Scientist: A phenylalanine on a helix, beside a loop with two consecutive threonines, marks this site on YjcF, a putative N-acetyltransferase from Gammaproteobacteria.

The target is: MKVLTSDWNSSKAQLSFVRRQVFILELGIDEQDEWDDKDEDAIHFVAFGTTAVPVGVCRLTEDGQISRLAVLPNYRQQGNGTLLLRKAIQVAREMQIRQVYLHAMVDVQIFYQAHGFSTDGRIFMQAGKPHVKMVREI

The starting antibody Fv is: VH: QVQLVQSGAEVKKPGASVKVSCKAFGYTFTDIVIHWVRQAPGQGLEWVGWIDGDNGETNYAQKFQGRVTMTRDTSISTAYMELSRLRSDDTAVYYCARFDPNYDSGDPRDYWGQGTMVTVSS VL: DIQMTQSPSSVSASVGDRVTIACRASQSIISYINWYQQRPGKAPQLLIYAIDSLGSGVPSRFSGSGSGTDFTLTINSLQPEDFATYYCQQADQDTVTFGGGTKLEIK

The predicted pose of the binder on its target:
Amino acid sequence: MKVLTSDWNSSKAQLSFVRRQVFILELGIDEQDEWDDKDEDAIHFVAFGTTAVPVGVCRLTEDGQISRLAVLPNYRQQGNGTLLLRKAIQVAREMQIRQVYLHAMVDVQIFYQAHGFSTDGRIFMQAGKPHVKMVREI
Amino acid sequence: QVQLVQSGAEVKKPGASVKVSCKAFGYTFTDIVIHWVRQAPGQGLEWVGWIDGDNGETNYAQKFQGRVTMTRDTSISTAYMELSRLRSDDTAVYYCARFDPNYDSGDPRDYWGQGTMVTVSS
Amino acid sequence: DIQMTQSPSSVSASVGDRVTIACRASQSIISYINWYQQRPGKAPQLLIYAIDSLGSGVPSRFSGSGSGTDFTLTINSLQPEDFATYYCQQADQDTVTFGGGTKLEIK
């Protein structure tokens, strides 16, 4: 399993494939809520299987937001989310970002807590699902 | 430029083994996975398996399990596929290929060797 | 084990025609689908990846679509260089499966 650090124009097809499968088809998020204007200026990460299948993705914006972390259902609980998150944090450090943050769905908080994130604020609704901001000093 | 160059054509008798080589040029061999795909005359493409250039890990299609062995020699950037207990329906062109389209440039392209004809006949 | 069924096995068409080639996966799983073109005597070349994205240098008359178990390759306004054999390919993280191929011939 390999994580590529990339940009939107280079990996749009793979990023879009994984996001559509997970956020739109599996989780039922509306198409217009998934796509925002941040992708072209962000750093992206793609986890590839040995056959070059994209199995997971993640986004890091210049302000230190980690977002769009997704792994295809068949490849979950195999360390792919951890690899993507660790790579994003590594790149954030190289960019001299001192704090990363994310908006976690409440039911996946434990995953981010295990990676040193702490909750910061109250639960809020985003795309019809409860979320909480989480932060980590790096 | 990335290039995959294969060994020459082979003629074998049933029951023998064949070993085909695939040398990678213009690329760090330990960064790639080499796939093997065969094509019998007039037939379609059939995936045989892959070998990881870095750690030598392999995965074989179920049809070839027990008859195929893939190895590599990182010092000469070369992958090998050996097929044993050959029979006439193993007659095919054997290709090595790289399927990692975003790895180097973010441009989606594949790389294939020129193919190695293996003929199995009495 | 995923099997890919490709239809038709061959098609005759004229320059300027529109051709559609179908590929069906044997199981209802998330299918990462690519398409390959193979000209006679040549190795295959990537044409479409990730269901609907064009490979490097591929003309816009080619397009891919599909979801679930059913995927298609469409060629709008056939050119003389498009007469070749086309293969769909499915991959999961560890294995690869090709369809049986569709030979596109001049009518």

Colleague: Every structure and binding outcome here is a computed prediction, not a measurement. H: and L: mark the antibody's heavy and light chains, target residues have no prefix, and numbering is sequential along each chain.

Scientist: Should H:F99L be considered a gain-of-binding mutant?

Colleague: No, it is predicted to lose binding. The CDR-H3 phenylalanine grazes A52, while leucine makes no lasting contact. H:Y103 gains packing on F48, but L:Q93 loses its hydrogen bond to Q78.

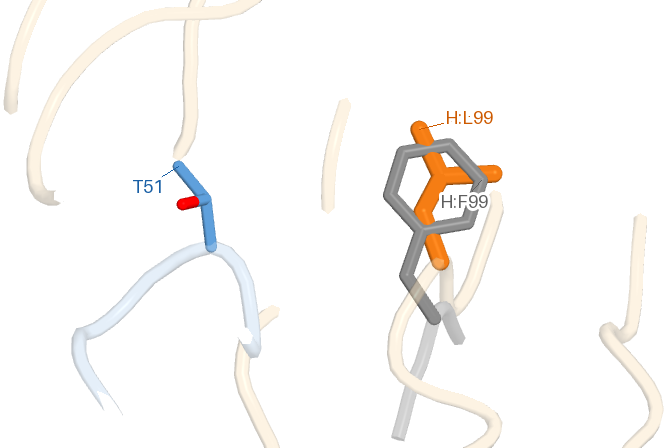
H:F99L near T51, with the old side chain gray, the new one orange and target residues blue. The close-ups each come from a single predicted structure, whose polar contacts are dashed; the text counts only contacts that most of the models share.

Scientist: What about L:A91P? Worth it?

Colleague: Probably, yes. A gain is predicted, so it joins the parent sequence. Alanine in CDR-L3 only brushes T51 and V53, whereas proline packs against V53 and may also stiffen the loop. L:D92 gains a hydrogen bond to Y75, and L:I30 trades Q21 and P73 for Y75.

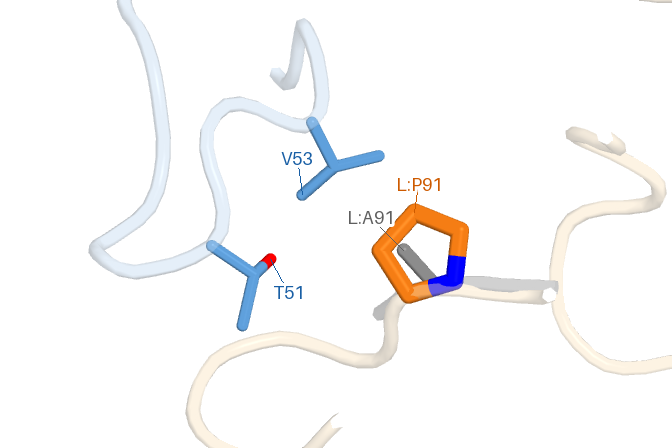
L:A91P beside T51 and V53.

Scientist: Does H:D104P+L:Y49A+L:D92E gain affinity?

Colleague: No, predicted affinity falls sharply. In the parent sequence, H:D104 grazes S10, L:Y49 rests on A13, and L:D92 hydrogen-bonds to T51 and Y75. The mutant cannot be placed reliably, and no single replacement can be blamed.

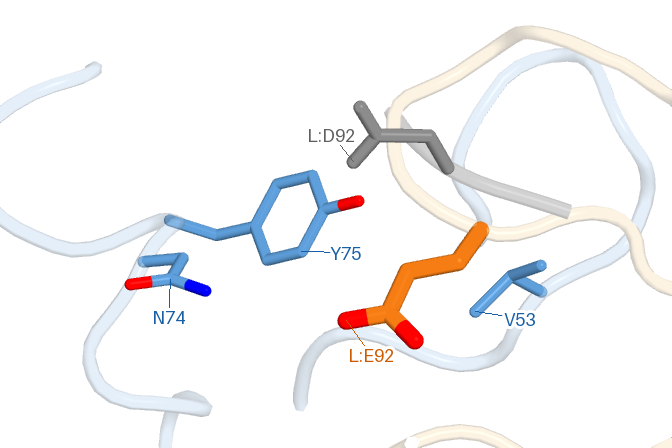
L:D92E with V53, N74 and Y75.

Scientist: Is L:Q93E a gain-of-binding mutant?

Colleague: No, it is expected to lose binding. Glutamine hydrogen-bonds to Q78, packs against Y75, and bonds through its backbone to T50 and Y75. Glutamate merely skims Y75. Losing those contacts with nothing in exchange probably explains the drop.

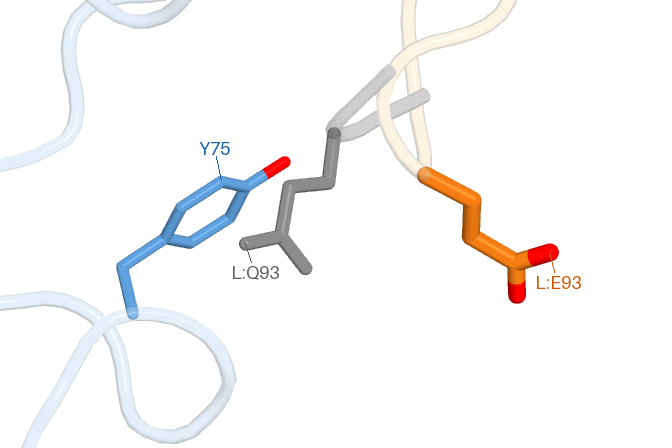
L:Q93E near Y75, with the old binder laid onto the new pose.

Scientist: Is H:D104E+L:Y32F+L:D94E worth it?

Colleague: Probably not; binding is predicted to fall steeply. L:F32 keeps tyrosine's packing on F17, V53 and P54 and adds Q14, while both acidic positions remain marginal. L:I30 and the L:Q93 backbone lose contacts with Y75. The missing hydroxyl might matter, but this mutant doesn't isolate it.

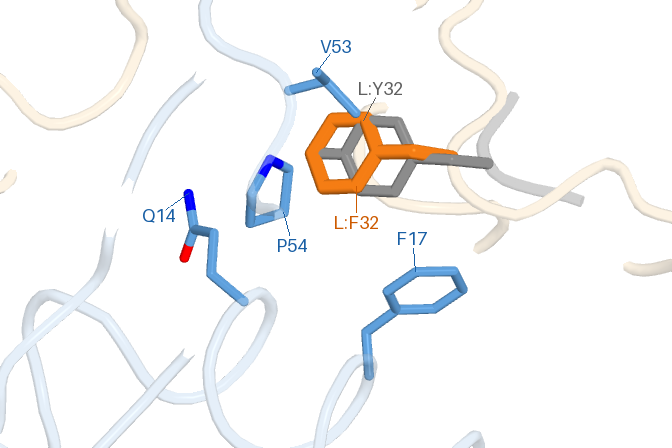
L:Y32F among Q14, F17, V53 and P54.

Scientist: Does H:N102D+L:P91A+L:Q93A improve affinity?

Colleague: No, predicted affinity is about unchanged. H:D102 loses asparagine's packing on target L4, and L:A91 loosens on V53. L:A93 gives up Q78 but keeps the backbone bonds to T50 and Y75 and adds bonds to T51, which may compensate.

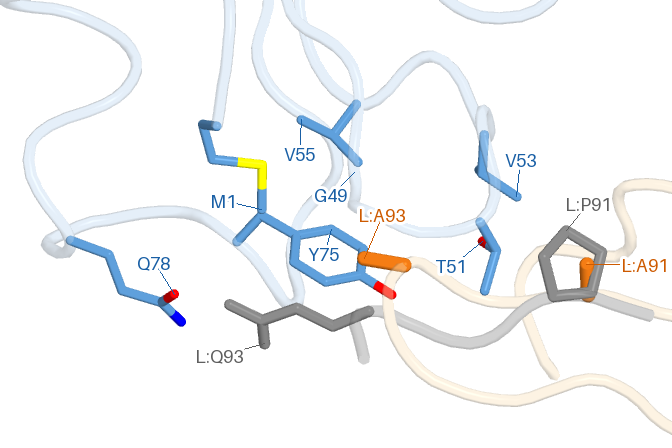
L:Q93A and L:P91A with M1, G49, T51, V53, V55, Y75 and Q78.

Scientist: Should H:V33T+L:P91R+L:Q93K count as gaining binding?

Colleague: No, the prediction is neutral. H:T33 grazes T50 as valine does. L:R91 exchanges V53 packing for packing and a hydrogen bond at T51. L:K93 loses Q78 but reaches M1, with backbone bonds to T50, T51 and Y75. Those bonds apparently don't require glutamine.

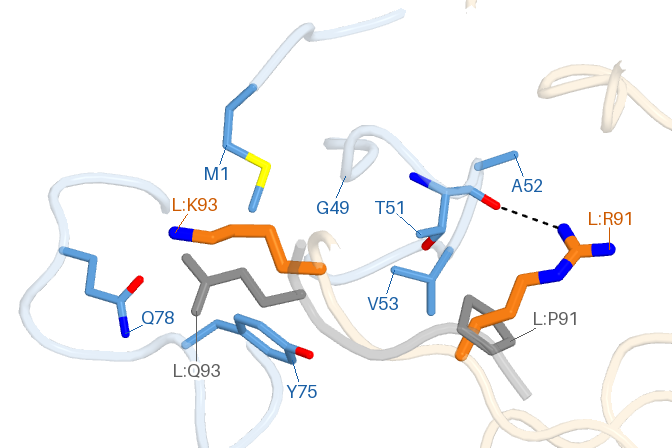
L:Q93K and L:P91R with M1, T51, V53, Y75 and Q78.

Scientist: And H:D104W, is that worthwhile?

Colleague: Probably not; predicted binding falls. Aspartate lightly touches S10, and tryptophan finds no stable partner despite its size. The contacts don't really explain the loss.

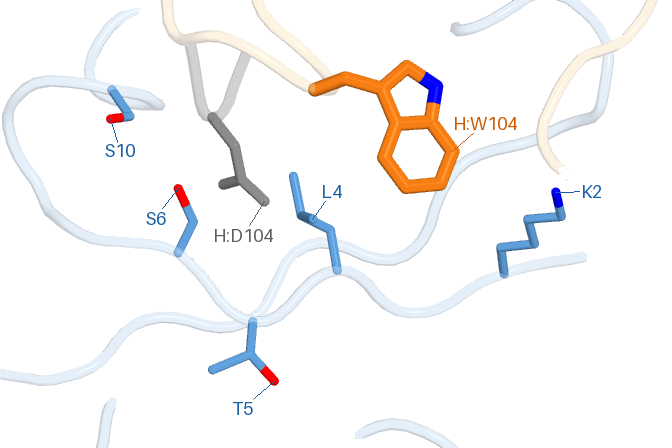
H:D104W near K2, L4, T5, S6 and S10.

Scientist: Is L:Y32N a gain-of-affinity replacement?

Colleague: No, it greatly reduces predicted affinity. This CDR-L1 tyrosine bridges F17 on the helix and V53 and P54 on the loop. With asparagine, no reliable bound arrangement emerges. A small polar amide probably cannot cover that hydrophobic patch.

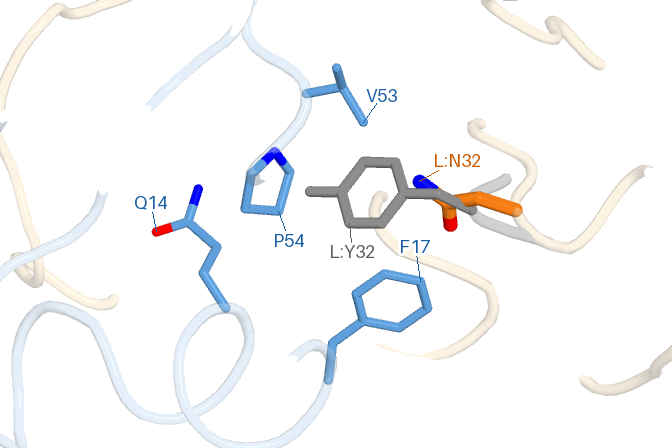
L:Y32N laid onto the earlier design's pose, with Q14, F17, V53 and P54.

Scientist: Does H:F99Y+L:S53I+L:Q93I gain binding?

Colleague: No, a large loss is predicted. Light touches become packing, for H:Y99 on T51 and A52 and for L:I53 on A13, with F17 added. But L:I93 retains only Y75 packing, without glutamine's hydrogen bonds. The binder shifts, and L:Y49 leaves A13. The extra hydrophobic contact seemingly cannot repay those losses.

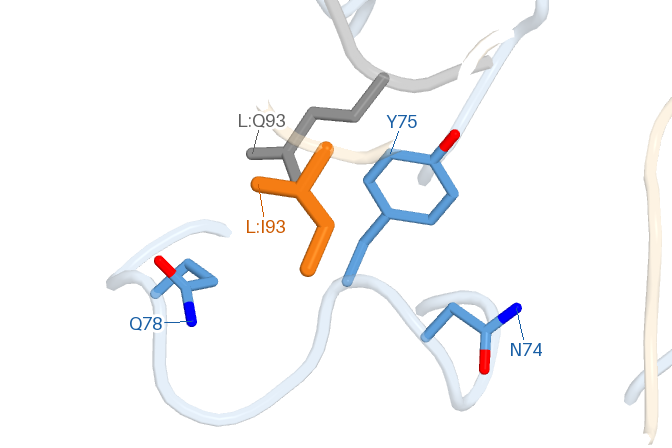
L:Q93I with N74, Y75 and Q78.

Scientist: Would H:Y103W be worth it?

Colleague: Not for binding; little change is expected. Tyrosine skims target L4, S10 and Q14, and tryptophan skims only L4. Neither ring is closely engaged here, which may explain the tolerance.

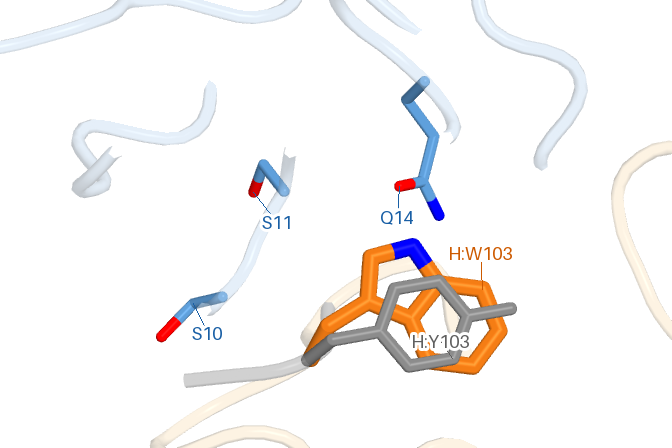
H:Y103W near S10, S11 and Q14.

Scientist: Does L:I30E+L:S53V+L:D94T raise affinity?

Colleague: No, modelled affinity stays about level. L:E30 swaps isoleucine's packing on V53 and Y75 for P73 packing and a hydrogen bond to N74. L:V53 settles closer on A13, L:T94 stays peripheral, and H:W50 gains a hydrogen bond to T50. Gains and losses may cancel.

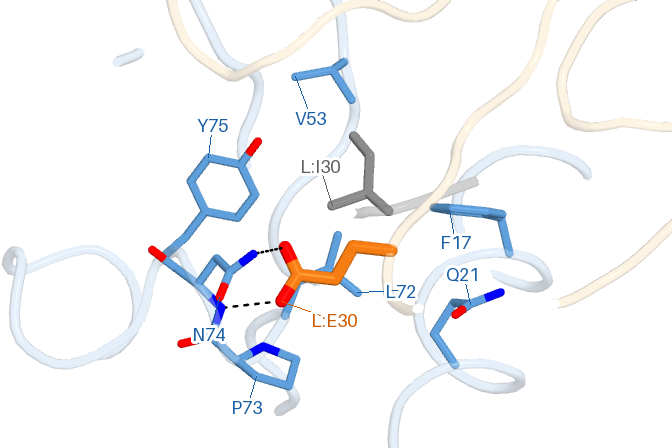
L:I30E with F17, Q21, V53, L72, P73, N74 and Y75.

Scientist: Should H:P108L be considered a gain-of-binding mutant?

Colleague: Yes, it is predicted to gain binding, and it enters the parent sequence. Proline has no consistent target contact, whereas leucine reaches lightly from CDR-H3 to target L4, S10, S11, Q14 and F48. H:Y103 now packs against K2 and V3, and L:Y49 against Q14, although L:I51 leaves F17 and L:D92 loses its Y75 bond. The benefit may come partly from reseating the loop.

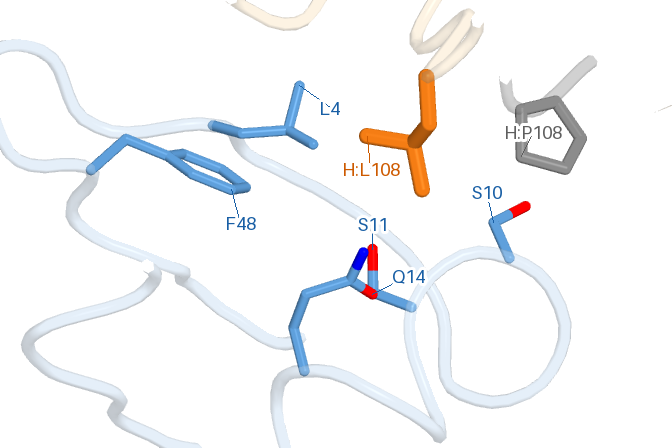
H:P108L with L4, S10, S11, Q14 and F48, the old binder laid onto the new pose.

Scientist: How about L:S53A+L:D92G+L:Q93E? Worth it?

Colleague: Probably, yes. A gain is predicted, and all three carry forward. L:A53 grazes A13 like serine, and L:G92 keeps the backbone bond to T51. L:E93 leaves Y75 and Q78 to pack against and hydrogen-bond with N74. Glutamate alone is unfavorable in the earlier parent sequence, so context seems to matter. Neighboring glycine may let it find N74, but no replacement can take sole credit.

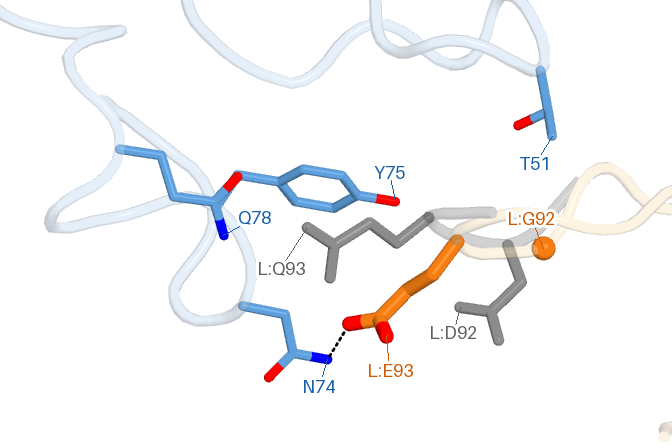
L:Q93E and L:D92G with T51, N74, Y75 and Q78.

Scientist: Is H:Y103T a gain-of-affinity replacement?

Colleague: No, it reduces predicted affinity. Tyrosine now lies across target strand residues K2, V3, L4 and F48, while threonine reaches only L4. H:D31 also loses its packing on K2. That surface probably needs a broad side chain.

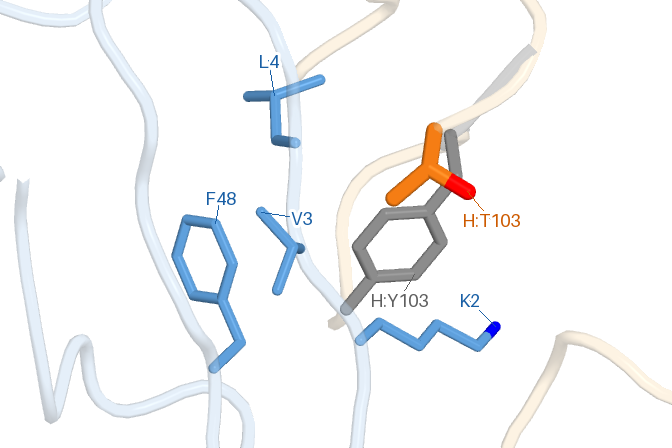
H:Y103T with K2, V3, L4 and F48.

Scientist: Does H:F99W count as gaining binding?

Colleague: No, predicted binding drops heavily. Either ring only grazes A52, but H:D31 and H:Y103 lose packing on K2, and H:P101 leaves target L4. The bulkier ring may dislodge the heavy-chain loops, outweighing new light-chain contacts with F17, Y75 and Q78.

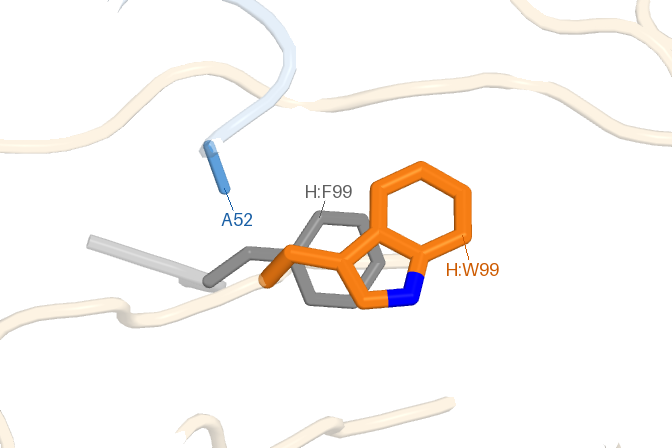
H:F99W beside A52.

Scientist: Which design comes out best overall?

Colleague: The one carrying H:P108L+L:S53A+L:A91P+L:D92G+L:Q93E, predicted to bind far better than the start.

Its sequence is: VH: QVQLVQSGAEVKKPGASVKVSCKAFGYTFTDIVIHWVRQAPGQGLEWVGWIDGDNGETNYAQKFQGRVTMTRDTSISTAYMELSRLRSDDTAVYYCARFDPNYDSGDLRDYWGQGTMVTVSS VL: DIQMTQSPSSVSASVGDRVTIACRASQSIISYINWYQQRPGKAPQLLIYAIDALGSGVPSRFSGSGSGTDFTLTINSLQPEDFATYYCQQPGEDTVTFGGGTKLEIK

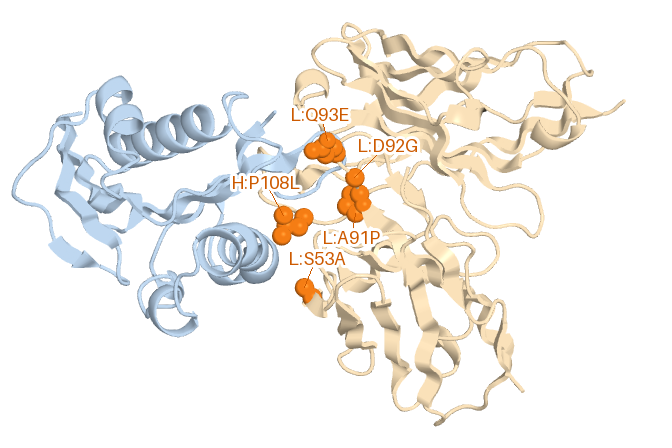
The whole final complex, target pale blue and binder pale orange, with side chains that differ from the start as orange spheres.

Scientist: So what does this target want from a binder?

Colleague: The predictions favor tyrosine at L:32 over F17, V53 and P54, and an aromatic ring at H:103 across the strands, with leucine at H:108 nearby. H:P101 on target L4 and F48, the H:D31 salt bridge to K2, and L:Y49 on A13 and Q14 support them.

The T50–T51 loop is held by H:V33, H:H35, H:W50 and L:V96. Beside it, the predictions favor proline at L:91 and a backbone hydrogen bond from L:92. L:93 seems to need hydrogen bonds, through its backbone or side chain, and glutamate is favored there only in the design that also has L:G92 and L:A53.

They argue for keeping phenylalanine at H:99, however slight its contact, and against small polar residues at L:32 or H:103, tryptophan at H:104, and hydrophobic packing added at the cost of CDR-L3 hydrogen bonds.